Engineer: The target is the bacterial Transcription regulator PadR N-terminal domain-containing protein, with this sequence: MKKADKNLLSGSTTLLVLSLLSSGDKYGYEMIAELEARSDHTFTLKEGTLYPILHTLEKDGAVKSYEKEAPTGRMRKYYRITRKGLRLLDEKKEEWVEFTHTVNAILAGTSPALA

The starting minibinder is: SNMDPDTRRNKERTQRLLRKLKKKATDPTVIKLIEALLDVLKDDEDAVVIQIVARIAKKVEVKVNQ

Backbone model:
Amino acid sequence: MKKADKNLLSGSTTLLVLSLLSSGDKYGYEMIAELEARSDHTFTLKEGTLYPILHTLEKDGAVKSYEKEAPTGRMRKYYRITRKGLRLLDEKKEEWVEFTHTVNAILAGTSPALA
Amino acid sequence: SNMDPDTRRNKERTQRLLRKLKKKATDPTVIKLIEALLDVLKDDEDAVVIQIVARIAKKVEVKVNQ
Repeated sequence: MKKADKNLLSGSTTLLVLSLLSSGDKYGYEMIAELEARSDHTFTLKEGTLYPILHTLEKDGAVKSYEKEAPTGRMRKYYRITRKGLRLLDEKKEEWVEFTHTVNAILAGTSPALA
Repeated sequence: SNMDPDTRRNKERTQRLLRKLKKKATDPTVIKLIEALLDVLKDDEDAVVIQIVARIAKKVEVKVNQ
């Protein structure tokens, strides 16, 4: 197994967080609810996983945070994907497509071209 | 993180399935894929990651049972 493939799987939640933010600025609970709804309850994003990911992404410059009043009237910390975050998202999407193609080739009985 | 009971059950069920499939599989490339999935599950407690691995494991099951 390539080390990059294991890291891609372990980083899949980060990819989904970036994808959620690519459609508009969101606060944490909104991301949790949207992922669960969009995945038809396939993926469960936990707060204990989400906020450390957001912290790391902000530290790396892939997202920014700011405070804004949510539609509920409550002040919330919103997150916005940056240009760097969009580039990271595109890179991870391409890696995921390639990984999926490799897995499908293995399961069809064809040797992976990138092995 | 504190893994909830549903996530723990899914992880353990997926590990059991993958270990069973590893014994049954004969294609070395399929066996290496199974080993990679087990390695991810060994250290990962993220519900999303476990759910992704579980879905891949189901595809491996279909292939191995052909």

Analyst: All structures and binding effects here are computed, and only experiments could confirm them.

Engineer: The first step is I56→L, in the binder's third helix. What happens?

Analyst: Predicted binding is sharply reduced. I56 rests against the target's F99, whereas the leucine variant has no reliable placement on the target. The two side chains are equal in size but branch at different points, so shape probably matters here as well as hydrophobicity. The starting design remains the current lead.

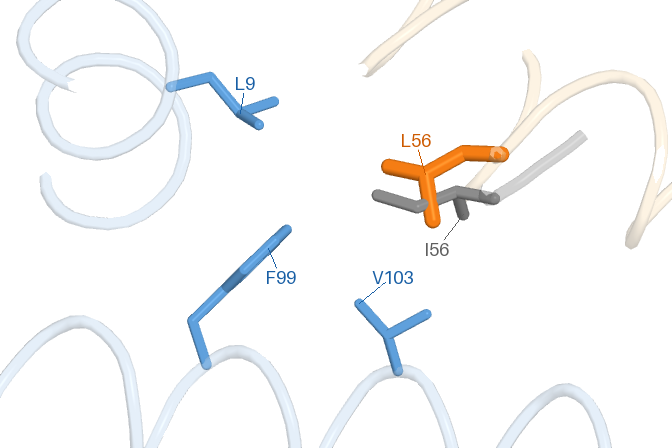
The binder's I56→L swap near target L9, F99 and V103, with the old side chain in gray, the new one in orange and target residues in blue. The close-ups each come from a single predicted structure, whose polar contacts are dashed; the text follows the consensus of the predictions, so the two can differ.

Engineer: What about R55→L, next door?

Analyst: It underperforms in silico. R55 lies against target T42, while leucine only grazes T42 and F43. Binder A47 also loses its contact with target K46, and binder Q51 loses a hydrogen bond to target T44. The shorter side chain may lack the reach to support this part of the interface, and R55 is kept.

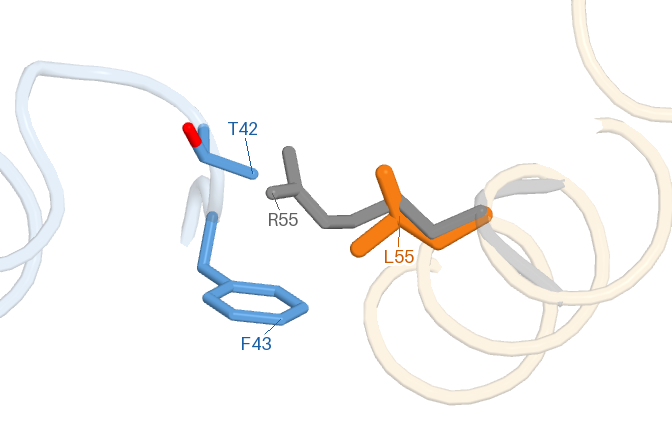
R55→L beside target T42 and F43.

Engineer: How does I52→D fare, in the same helix?

Analyst: It brings a large predicted loss. I52 sits against the ring of target F43, and with aspartate no convincing complex emerges. The likely cost is burying a charge against a nonpolar surface, where it gives up water and gains no partner. The swap is dropped.

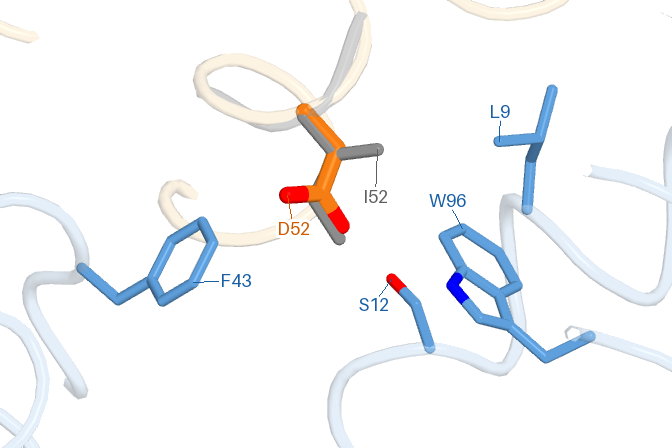
I52→D, laid onto the earlier design's pose, with target L9, S12, F43 and W96.

Engineer: And T29→G, in the binder's second helix?

Analyst: That is predicted to be tolerated, with no real change. Threonine leans on target I106, which glycine hardly reaches, while binder K63 gains a hydrogen bond to the backbone of target L107. Either the threonine contact contributes little or the new bond offsets its loss. The current lead keeps T29.

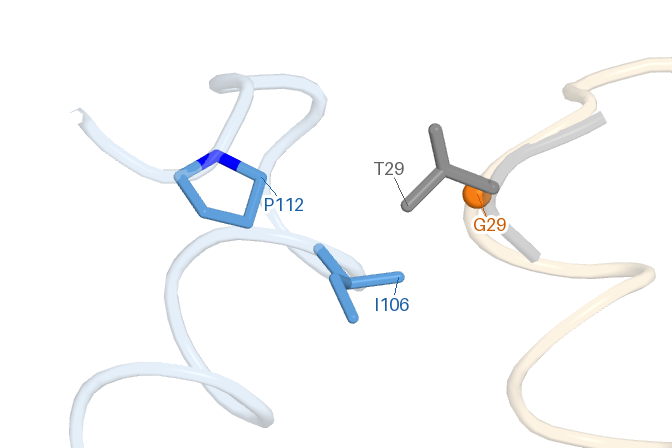
T29→G with target I106 and P112.

Engineer: What does A47→R do at the start of the third helix?

Analyst: The modelled interaction gets weaker. Alanine touches target K46. Arginine keeps that contact and adds packing and a hydrogen bond with target T44, but it puts a positive charge close to the lysine. Binder D4 loses its salt bridge to K46, and binder Q51 loses a hydrogen bond to T44. Repulsion and displaced partners plausibly outweigh the additions, so A47 stays.

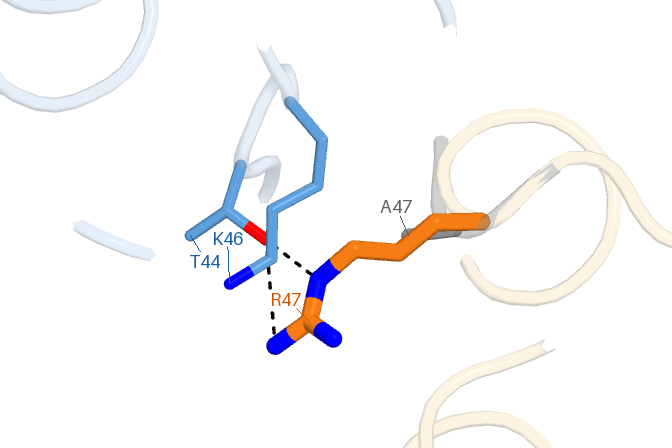
A47→R next to target T44 and K46.

Engineer: Next is Q51→S, a turn further along.

Analyst: Predicted binding is essentially unchanged. Glutamine hydrogen-bonds to the backbone of target T42 and T44 and to the T44 side chain, and it also touches F43. Serine retains only the F43 contact. Those bonds may bring little net benefit, since polar groups can also bond with water. The swap is not carried forward.

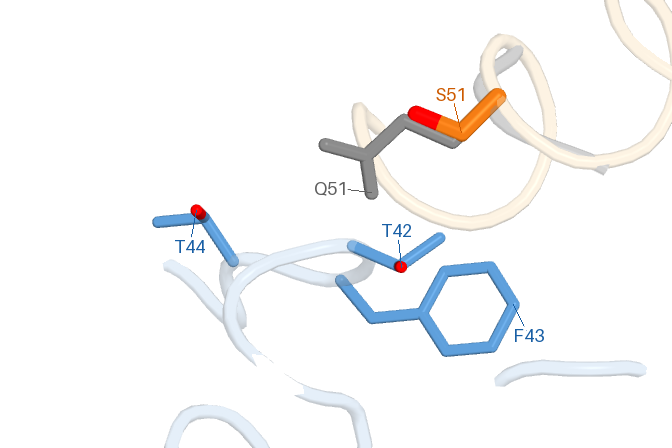
Q51→S alongside target T42, F43 and T44.

Engineer: What comes of V49→P, near the start of that helix?

Analyst: It gives a predicted gain and becomes the current lead. Valine contacts target S10, and proline reaches both L9 and S10. Nearby, binder D43 gains a salt bridge to target K6, binder D44 settles against target S10, and binder V48 meets target S12. Binder D46 and A47 give up packing against target T13 and K46, respectively. Proline often suits a helix's first turn, and its rigidity may help seat this segment.

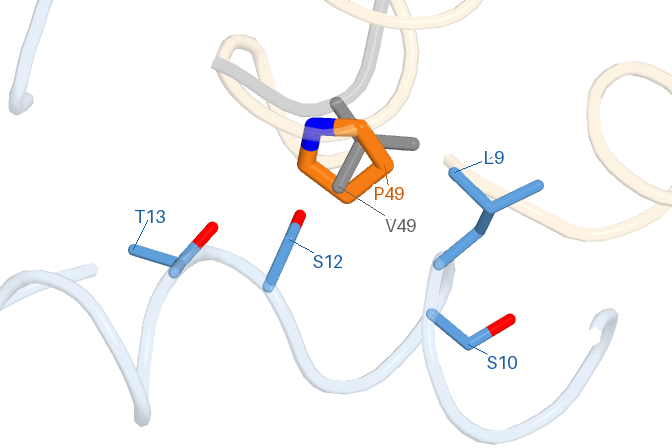
V49→P with target L9, S10, S12 and T13.

Engineer: With P49 in place, how does V60→W do, later in the helix?

Analyst: It is predicted to be severely damaging. In the current lead, V60 nestles against target L107, but the tryptophan variant yields no dependable bound arrangement. The bulky ring probably cannot fit where valine does. V60 is retained.

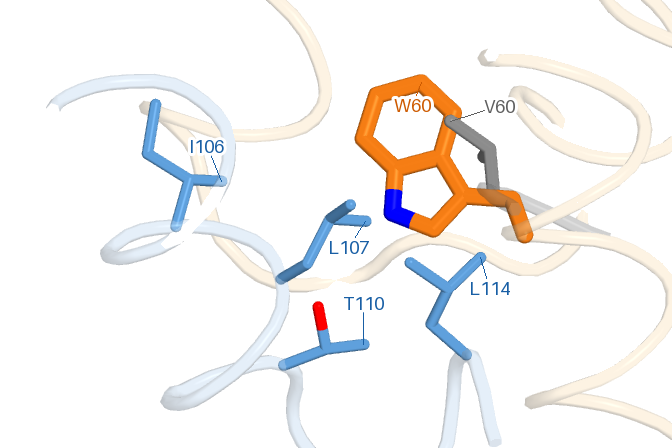
V60→W near target I106, L107, T110 and L114.

Engineer: And D43→E, at the end of the second helix?

Analyst: The modelled interaction stays about as strong. Either acid forms the salt bridge with target K6, although the variant loses a hydrogen bond between binder Q51 and target T44. The flexible lysine seems able to accommodate both lengths. The current lead keeps D43.

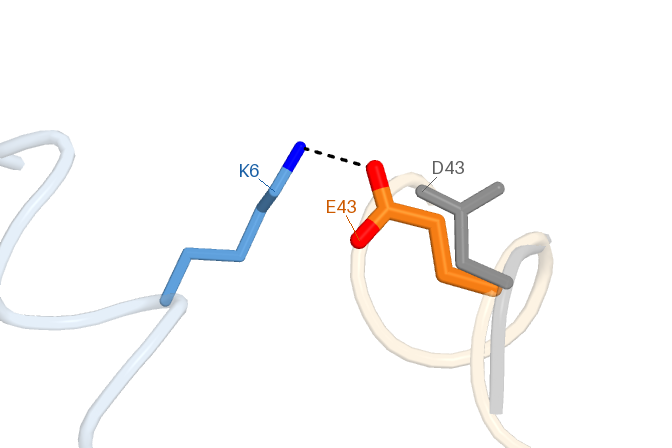
D43→E beside target K6.

Engineer: What about reversing a charge near the binder's C-terminus, with K63→E?

Analyst: Predicted binding is reduced. Both side chains lie against target L107, and binder R55 even gains a hydrogen bond to target T42, so the contacts do not explain the loss. K63 stays.

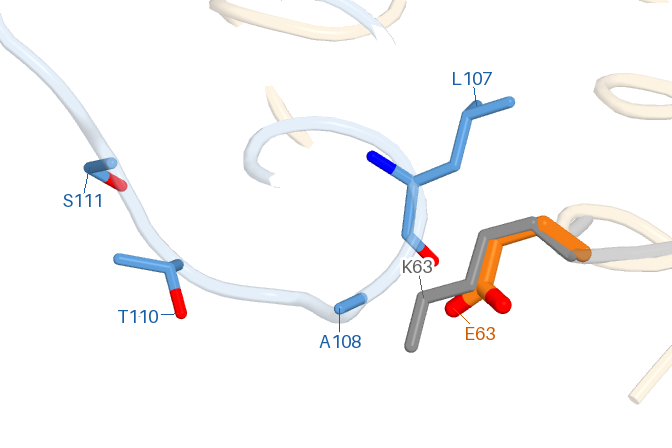
K63→E with target L107, A108, T110 and S111.

Engineer: This step returns to binder position 52 with I52→V. How does it compare?

Analyst: It comes out roughly level with the current lead in silico. Isoleucine now touches target L9, F43 and W96, and valine keeps the aromatic partners while letting go of L9. Taken with the aspartate result, this suggests that nonpolar character matters more here than exact size. I52 remains.

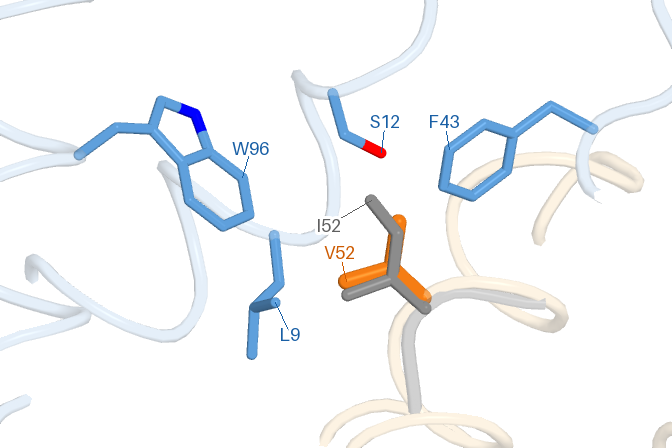
I52→V among target L9, S12, F43 and W96.

Engineer: And back at position 55, R55→M?

Analyst: The modelled interaction gets much weaker. Arginine rests on target T42, but with methionine the binder cannot be placed with any certainty. Both nonpolar replacements fall short, so arginine's charge or reach may matter, though that contact alone does not account for so large a drop. R55 is kept.

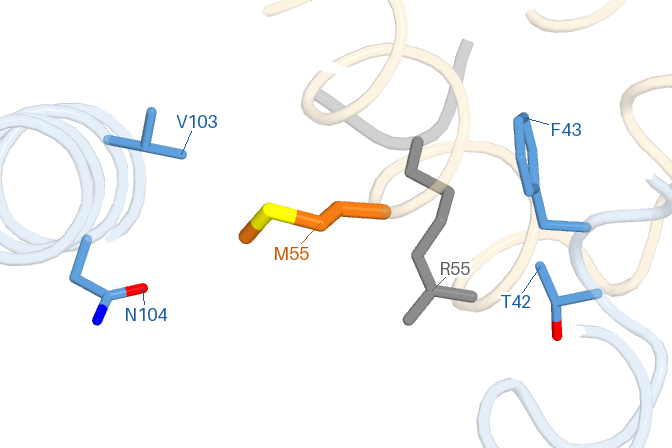
R55→M near target T42, F43, V103 and N104.

Engineer: What follows from D44→H, in the loop between the second and third helices?

Analyst: A predicted loss. Histidine preserves aspartate's hydrogen bond and packing with target S10, but its neighbours change. Binder D43 loses its salt bridge to target K6 and binder P49 leaves S10, while binder A36 picks up a contact with K6. The larger ring may shift the loop, and removing a negative charge near the lysine could also count. D44 stays.

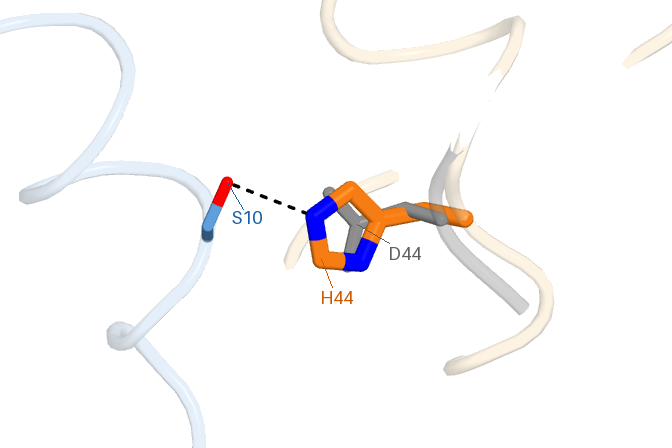
D44→H beside target S10.

Engineer: How about V48→H, early in the third helix?

Analyst: It underperforms by a wide margin in silico. V48 is tucked among target S12, T13, L16 and F43, and the histidine variant has no trustworthy bound position. This pocket appears too snug for a larger, more polar ring, so valine is retained.

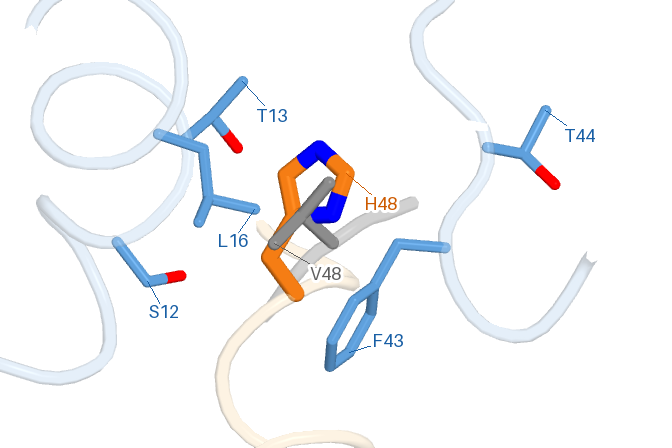
V48→H, laid onto the earlier design's pose, with target S12, T13, L16, F43 and T44.

Engineer: What is the effect of L33→I, in the second helix?

Analyst: Predicted binding is greatly reduced. Leucine contacts target V103 and L107, whereas isoleucine meets I106 instead, and a hydrogen bond from binder Q51 to target T44 disappears. Branching closer to the backbone probably keeps the side chain from filling the same space. As at binder position 56, these isomers are not interchangeable, and L33 stays.

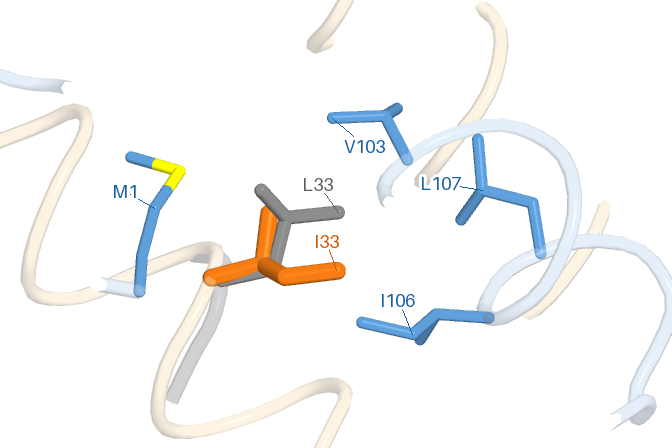
L33→I with target M1, V103, I106 and L107.

Engineer: How does T7→Y fare, in the binder's first helix?

Analyst: It is predicted to be damaging. Threonine makes no consistent contact with the target. Tyrosine reaches target K46, but binder D43, D44 and Q51 lose, respectively, a salt bridge to target K6, packing with S10 and a hydrogen bond to T44. The added bulk may nudge the binder out of position, and T7 is kept.

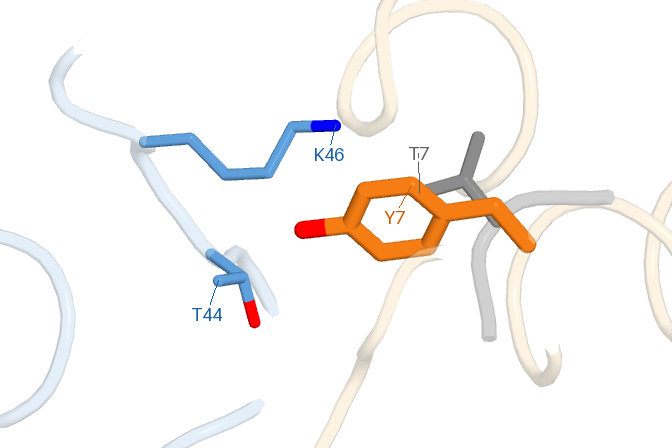
T7→Y near target T44 and K46.

Engineer: And A36→L, in the second helix?

Analyst: It far outperforms the current lead in silico and replaces it. Alanine touches only target M1, while leucine extends to D5, K6, L9 and F99 as well. Binder V60 loses its contact with target L107. Leucine seems to fill a space that alanine leaves open, linking the target's N-terminal segment with the helix bearing F99 and burying more nonpolar surface.

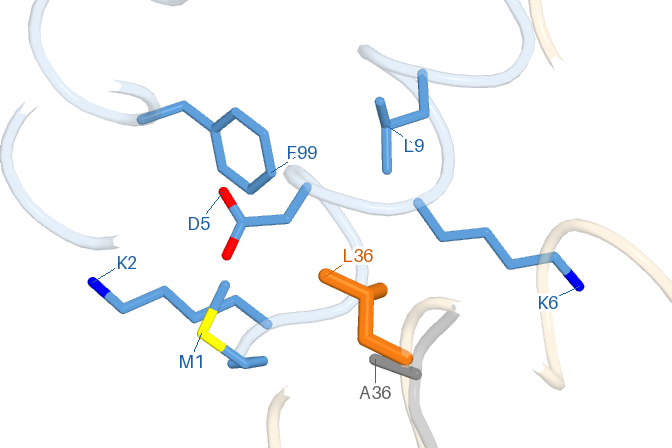
A36→L among target M1, K2, D5, K6, L9 and F99.

Engineer: Which design is best overall?

Analyst: The best design carries A36→L + V49→P, with a large predicted gain over the start and a confidently modelled interface: SNMDPDTRRNKERTQRLLRKLKKKATDPTVIKLIELLLDVLKDDEDAVPIQIVARIAKKVEVKVNQ

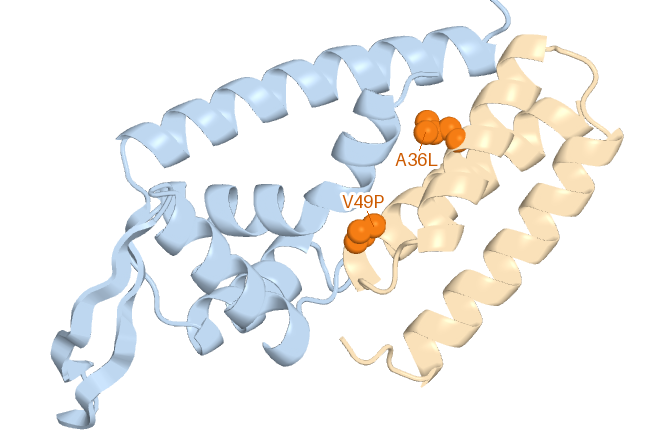
The whole final complex, with the target in pale blue, the binder in pale orange and the side chains that differ from the start as orange spheres.

Engineer: What does this target want from a binder?

Analyst: The predictions favor a closely fitted nonpolar face on the second and third helices. That means leucine at binder position 36 against target L9 and F99, leucine at 33 against V103, valine at 48 against L16 and F43, isoleucine or valine at 52 against F43 and W96, and isoleucine at 56 against F99. Around it, they favor proline at 49, an acid at 43 for target K6, aspartate at 44, arginine at 55 and lysine at 63. They disfavor charge or polar bulk in the core, tryptophan at 60, exchanging leucine and isoleucine at 33 or 56, and large or positive additions beside target K46.